The target is ribosomal RNA large subunit methyltransferase H from Yersinia pestis bv. Antiqua.

Target sequence: MKLQLVAVGTKMPDWVQTGFIEYLRRFPKDMPFELAEIPAGKRGKNADIKRILEKEGELMLAAVGKNNRIVTLDIPGTPWETPQLAQQLERWKQDGRDVSLLIGGPEGLAPACKAAAEQSWSLSPLTLPHPLVRVLVAESLYRAWSITTNHPYHRE

Starting minibinder: NREEKEQVIRMLRRFVRNYKRDAAHYSEEQFRKMIRGIGKEMGEVQDPEFGEEVLRELLEELER

The two are predicted to dock like this:
Amino acid sequence: MKLQLVAVGTKMPDWVQTGFIEYLRRFPKDMPFELAEIPAGKRGKNADIKRILEKEGELMLAAVGKNNRIVTLDIPGTPWETPQLAQQLERWKQDGRDVSLLIGGPEGLAPACKAAAEQSWSLSPLTLPHPLVRVLVAESLYRAWSITTNHPYHRE
Amino acid sequence: NREEKEQVIRMLRRFVRNYKRDAAHYSEEQFRKMIRGIGKEMGEVQDPEFGEEVLRELLEELER
Repeated sequence: MKLQLVAVGTKMPDWVQTGFIEYLRRFPKDMPFELAEIPAGKRGKNADIKRILEKEGELMLAAVGKNNRIVTLDIPGTPWETPQLAQQLERWKQDGRDVSLLIGGPEGLAPACKAAAEQSWSLSPLTLPHPLVRVLVAESLYRAWSITTNHPYHRE
Repeated sequence: NREEKEQVIRMLRRFVRNYKRDAAHYSEEQFRKMIRGIGKEMGEVQDPEFGEEVLRELLEELER
């Protein structure tokens, strides 16, 4: 089973990139973790946010692998703590489909992305900085994986 | 609300703790840069006082 993180944004601060790459490197070969970056629309003074959001959503859905399970990251979603996320990871492995996790830009996800999702995960009760979300998702999934395999990482 | 902010702080402290344990090849300066970045971004998204609280909490976690 492959995990695919589909995230809006291609220009991340060094501290985001460093943190994310560290966890990406740790994922096991039998559960590869891949990143698909979606170009963020330009939010200039007169930007049409609705149109930008729709375009970002189109590109995100186009990047989703064929027949992948779609999971969105969204505050109204289910707040999976580490044990619940580990249970979800086991469900996904048993289902056998690859999994695409969708992270929108600053204004969130397009309605089309939300409508396509089978599940929605709430990482935080508060809006987090957009670049931080991808790092926290990667760490959270790695920690959940470590529970499913009894790897020492999860003992914190 | 205060409860939600406390949840976020606990989550971020856990992240820093786990990352510090496993990223031995990173310098203390790199960790401090990451923490300052997180605090700055949180202040911009939520409010400056919370951003400063996040910075303080994460630096404390790093120094344990």

All structures and binding effects here are computed predictions, not measurements.

Consider L12I+Y26F. Binder L12 rests against target L136, while Y26 touches target T18 and hydrogen-bonds to its backbone. Relative to the template (the best design so far), predicted affinity is about unchanged, so the starting design stays. I12 contacts target L132 instead, and F26 keeps the T18 packing without the hydrogen bond, suggesting the hydroxyl is dispensable.

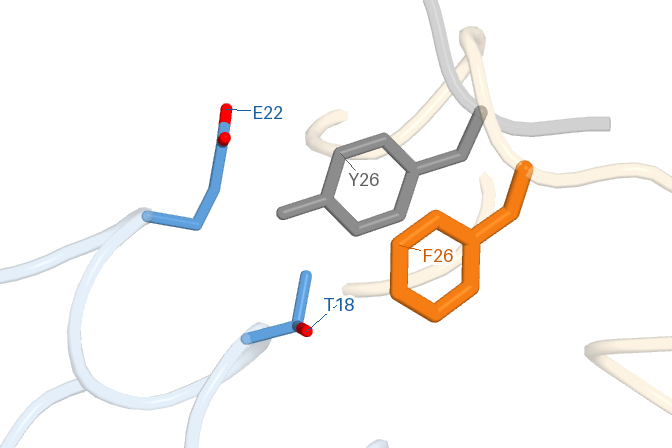
Y26F beside target T18 and E22, with the old side chain gray, the new one orange and target residues blue. Here and below, any dashes link polar atoms that lie close in one sampled model; the discussion ignores those that don't recur across predictions.

In R14Q+V45S, the original arginine lies against like-charged target R143, and the valine against target T127 and P129. The pair is a predicted loss for binding. Both replacements only graze those partners, so lost packing may outweigh any relief of charge repulsion.

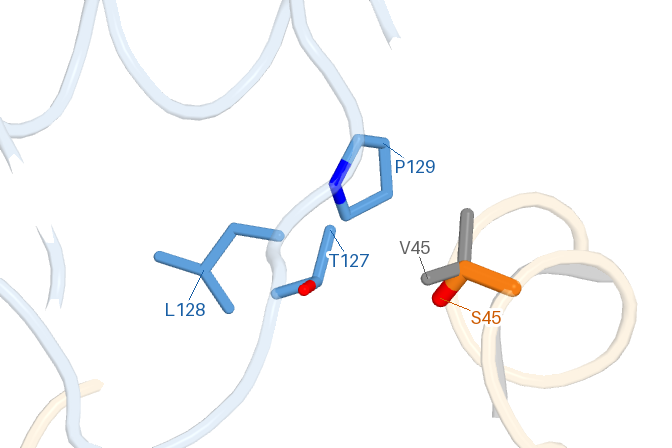
V45S near target T127, L128 and P129.

R21V+G37L+V45S changes that valine again, plus G37, which skims target W15, and R21, which hydrogen-bonds to target Y153 and salt-bridges E156. This variant is predicted to bind far less strongly than the template. L37 packs against W15, but V21 and S45 largely disengage, and the binder shifts, losing contacts at target P125 and L126. Bulk at position 37 may contribute to the shift.

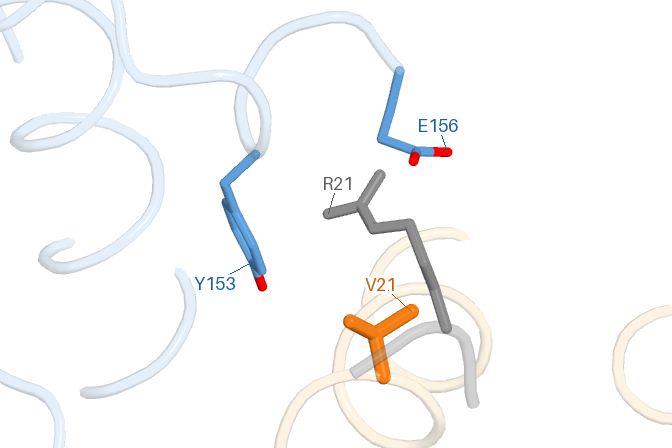
R21V with target Y153 and E156.

Take E41K+Q46L. E41 sits on target P129, while Q46 touches target L126 and hydrogen-bonds to the T127 backbone. Modelled affinity is sharply lowered. Both new residues keep the packing, but leucine's side chain cannot hydrogen-bond. That is a plausible cause, though the charge reversal could also matter.

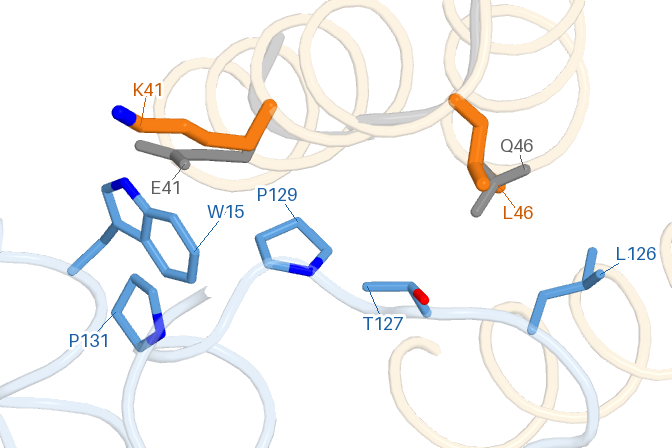
E41K+Q46L among target W15, L126, T127, P129 and P131.

R21Y+D22Y replaces two salt-bridging residues, paired with target E156 and R26 respectively. It is roughly binding-neutral in the prediction and is not kept. Y21 finds no steady partner, while Y22 retains the backbone hydrogen bond to R26 and the packing against target R26 and Y153. Neither salt bridge appears essential.

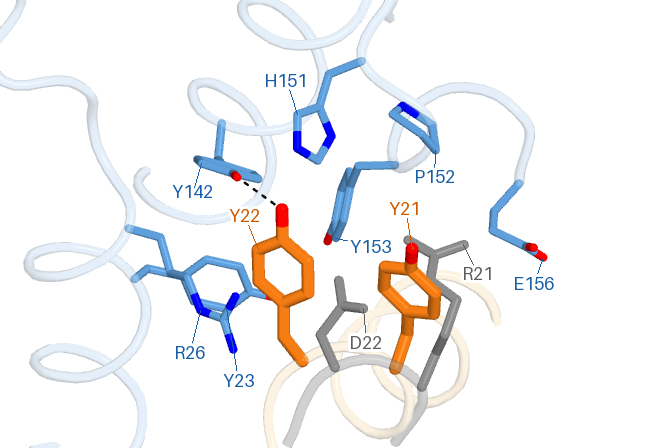
R21Y+D22Y amid target residues including R26, Y153 and E156.

Q7I+L12K+F15L alters the first helix, where Q7 meets target P125, L12 meets L136, and F15 lies across V135, L136 and E139. The variant is expected to bind far more weakly than the template. It cannot be placed reliably on the target, so there are no contacts to interpret. Putting a charge into a hydrophobic patch while removing an aromatic ring could be responsible.

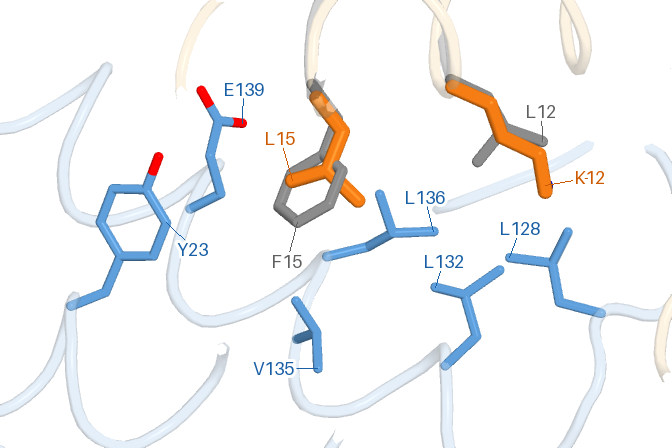
L12K+F15L with target residues including L132, V135 and L136.

Consider E41D+M42A, where both original residues touch target P129 and M42 also reaches L128. Predicted affinity is greatly lowered. D41 still meets P129, but A42 hardly does, and binder V8 and M11 lose contacts nearby. The long methionine probably helps both helices sit against this target loop.

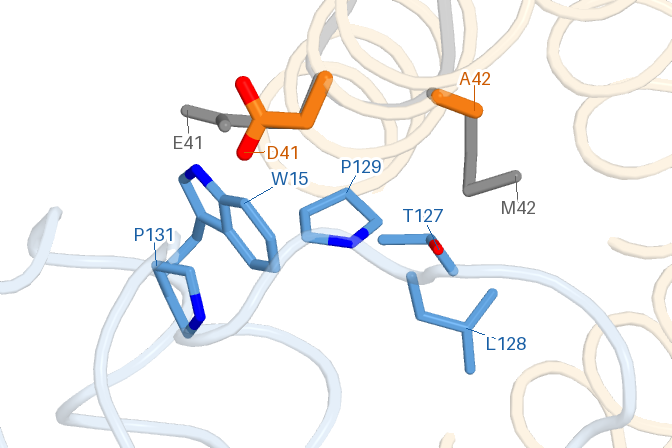
E41D+M42A near target W15, T127, L128, P129 and P131.

In L12Y+R17L, the original leucine contacts target L136 and the arginine only brushes target E156. The pair is a loss for computed binding. Y12 meets target L132, L17 has no steady contact, and binder Y19, R21 and D22 each give up an interaction. The larger ring may disturb how the first helix lies.

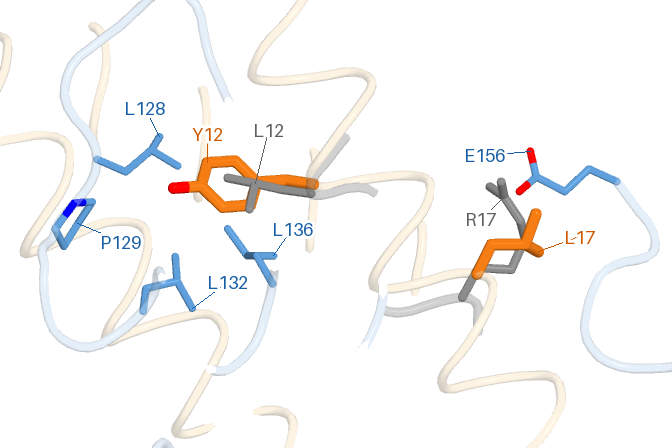
L12Y+R17L with target residues including L132, L136 and E156.

M11A+Q46S shortens a methionine nestled among target L123, L128 and L136, and the glutamine bonded to target T127. The variant is predicted to bind much less strongly than the template. A11 scarcely reaches L136, S46 disengages, and binder N18 loses its hydrogen bond to target E139. Both replacements look too short, though their effects cannot be separated.

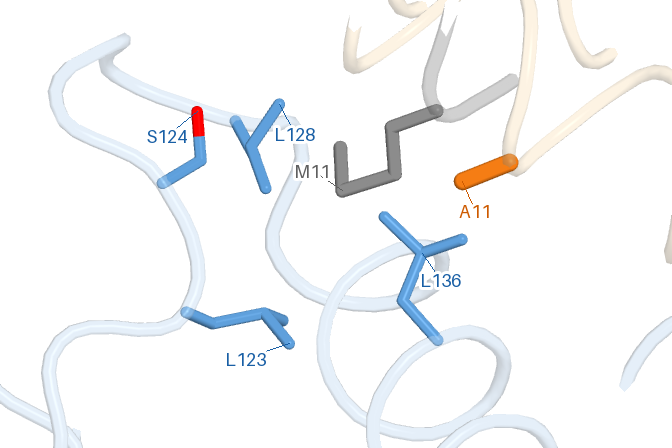
M11A facing target L123, S124, L128 and L136.

Take A23M+G37V, at positions that only skim target R26 and W15 respectively. Predicted affinity is raised, and this variant becomes the template. M23 reaches from the binder's loop onto target G19 and E22, while V37 remains marginal. Binder Y19 also gains a hydrogen bond to the target W15 backbone. The added methionine packing is a likely contributor, but it is not tested alone.

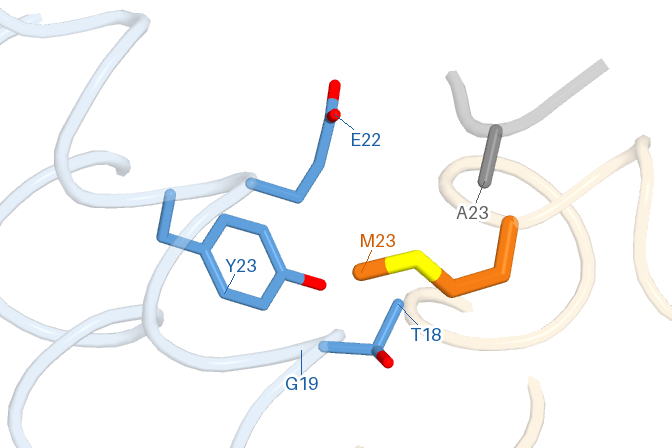
A23M beside target T18, G19, E22 and Y23.

Next is F15L+R21N+V37I. In the template, F15 covers target L132, V135 and L136, R21 engages target Y153 and E156, and V37 grazes target W15. The combination is a large predicted loss for binding. L15 trades L132 for E139, N21 nearly lets go, and I37 adds little. Since R21 was replaced earlier without evident cost, the missing aromatic ring is the stronger suspect.

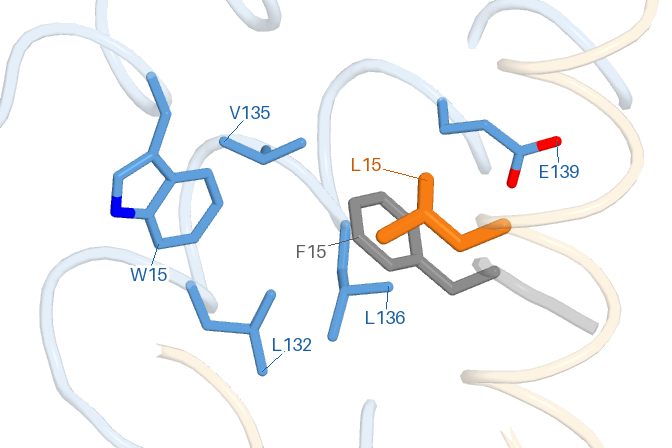
F15L among target W15, L132, V135, L136 and E139.

E4K+M11L changes a glutamate lying on target P125 and L126 and a methionine touching target L128. The variant is modelled to bind more strongly than the template, and both mutations carry forward. K4 keeps the same partners, while L11 only lightly touches target L123, S124, L128 and L136. These contacts do not explain the gain.

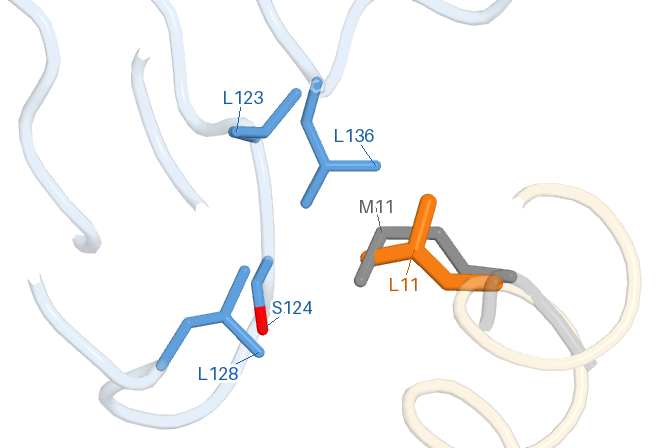
M11L facing target L123, S124, L128 and L136.

Consider N18Y+M23Y. N18 hydrogen-bonds to target E139 and R143, and M23 lies along target G19, E22 and Y23. Computed affinity falls steeply. Y18 exchanges those bonds for packing against target R143, Y153 and H154 and a bond to the H154 backbone, while the binder's new Y23 loses target G19. The added contacts apparently cannot replace asparagine's compact polar fit and the interactions lost at binder F15 and Y19.

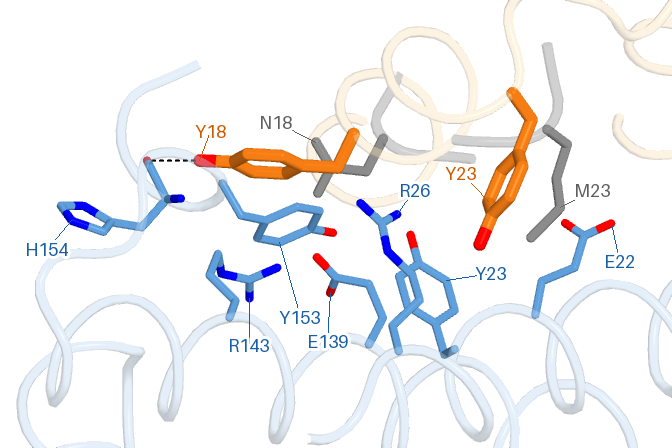
N18Y+M23Y with target residues including E22, Y23, E139, R143 and H154.

In Y19T+R21N, the tyrosine starts out bonded to the backbone of target W15 and G19 and touching V135, while the arginine engages target Y153 and E156. The pair is a predicted loss for binding. T19 hydrogen-bonds to target Y23 instead, and N21 has no stable partner. Threonine probably cannot cover the surface that the ring does.

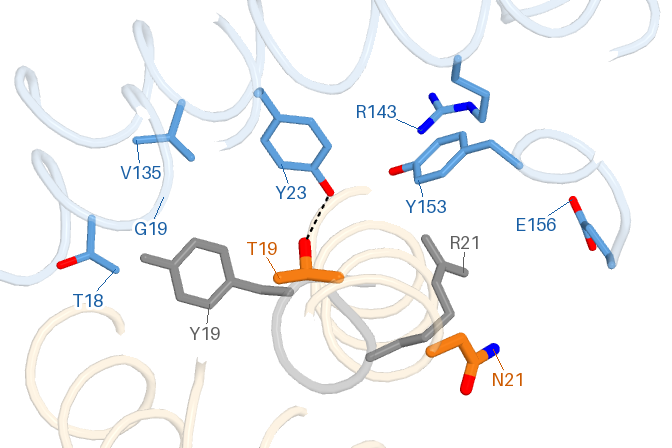
Y19T+R21N with target residues including G19, Y23, V135 and E156.

N18D+M34Y+Q46I replaces the asparagine bonded to target E139 and R143, a methionine on target W15, and the glutamine bonded to target T127. This variant is expected to bind far less strongly than the template. D18 salt-bridges R143 but sits near negatively charged E139, Y34 still contacts W15, and I46 touches T127 without bonding. Repulsion and the missing backbone bond are both plausible causes.

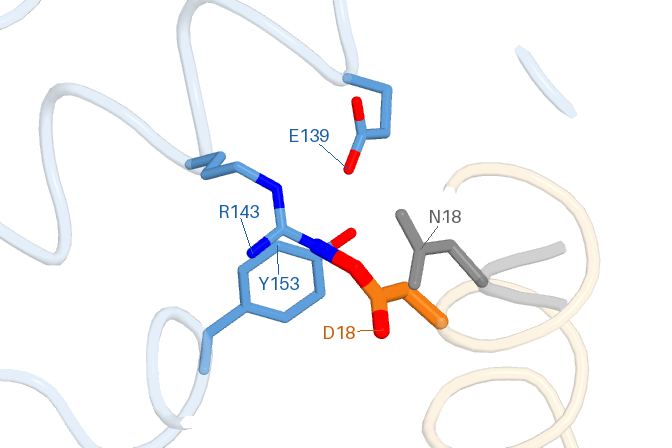
N18D near target E139, R143 and Y153.

Take V37S+E41M+Q46H. V37 hardly reaches target W15, E41 rests on target P129, and Q46 contacts target L126 and bonds to the T127 backbone. Predicted affinity is raised, making this the template. S37 packs against W15 and hydrogen-bonds to it, and M41 spreads across target P13, P129 and P131, whose nonpolar rings should suit it. H46 preserves the backbone bond that leucine, serine and isoleucine lose. Any of the three may contribute.

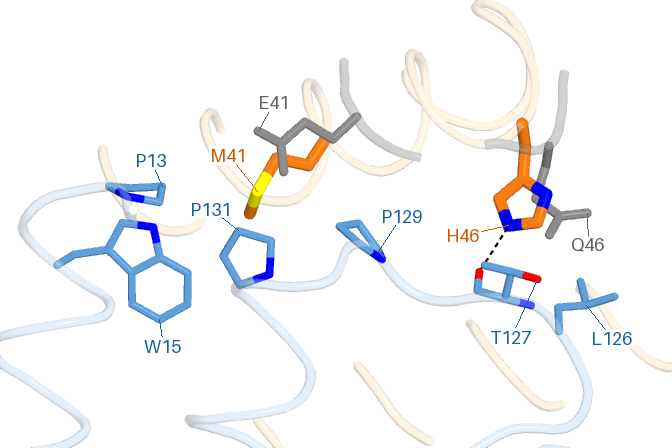
E41M+Q46H among target P13, W15, L126, T127, P129 and P131.

For Y19Q+R21D, the template's tyrosine lies on target G19 and Y23, and its arginine merely sits near like-charged target R143. The pair is a loss for modelled binding. Q19 hydrogen-bonds to Y23, D21 makes no lasting contact, and binder M41 slips off target P13. As with threonine, a polar contact seems a poor substitute for ring packing.

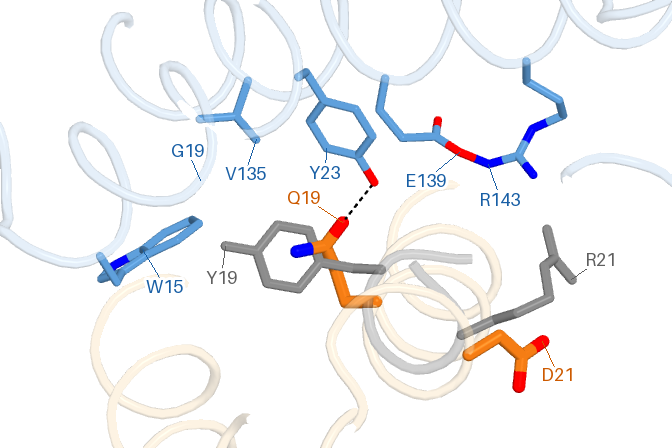
Y19Q+R21D with target residues including G19, Y23 and R143.

The best design overall is E4K+M11L+A23M+G37S+E41M+Q46H relative to the start. It has a confidently modelled interface and is predicted to bind far better than the starting minibinder.

Final sequence: NREKKEQVIRLLRRFVRNYKRDMAHYSEEQFRKMIRSIGKMMGEVHDPEFGEEVLRELLEELER

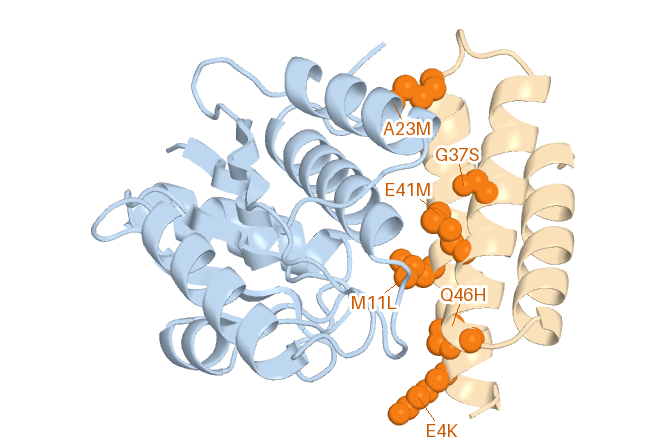
The final complex, with the target pale blue, the binder pale orange and side chains that differ from the start as orange spheres.

The predictions favor a binder with aromatic F15 over target V135 and L136, aromatic Y19 against target G19 and Y23, and compact, neutral N18 bonding to target E139. Along the target's L126 to P129 loop, they favor hydrophobic side chains at binder positions 41, 42 and 45, plus histidine or glutamine at 46 to reach the T127 backbone. Binder M23 against target E22 and Y23, a small polar S37 beside target W15, and K4 together with L11 also fit, whereas the starting salt bridges at binder positions 21 and 22 look optional.

Because mutations come in groups, individual assignments remain inferences. With that caveat, the predictions argue against charge or a bulky ring at binder position 12, removing the rings at 15 and 19, an acidic or large residue at 18, truncating 11, 42 or 45, and giving up the hydrogen bond at 46.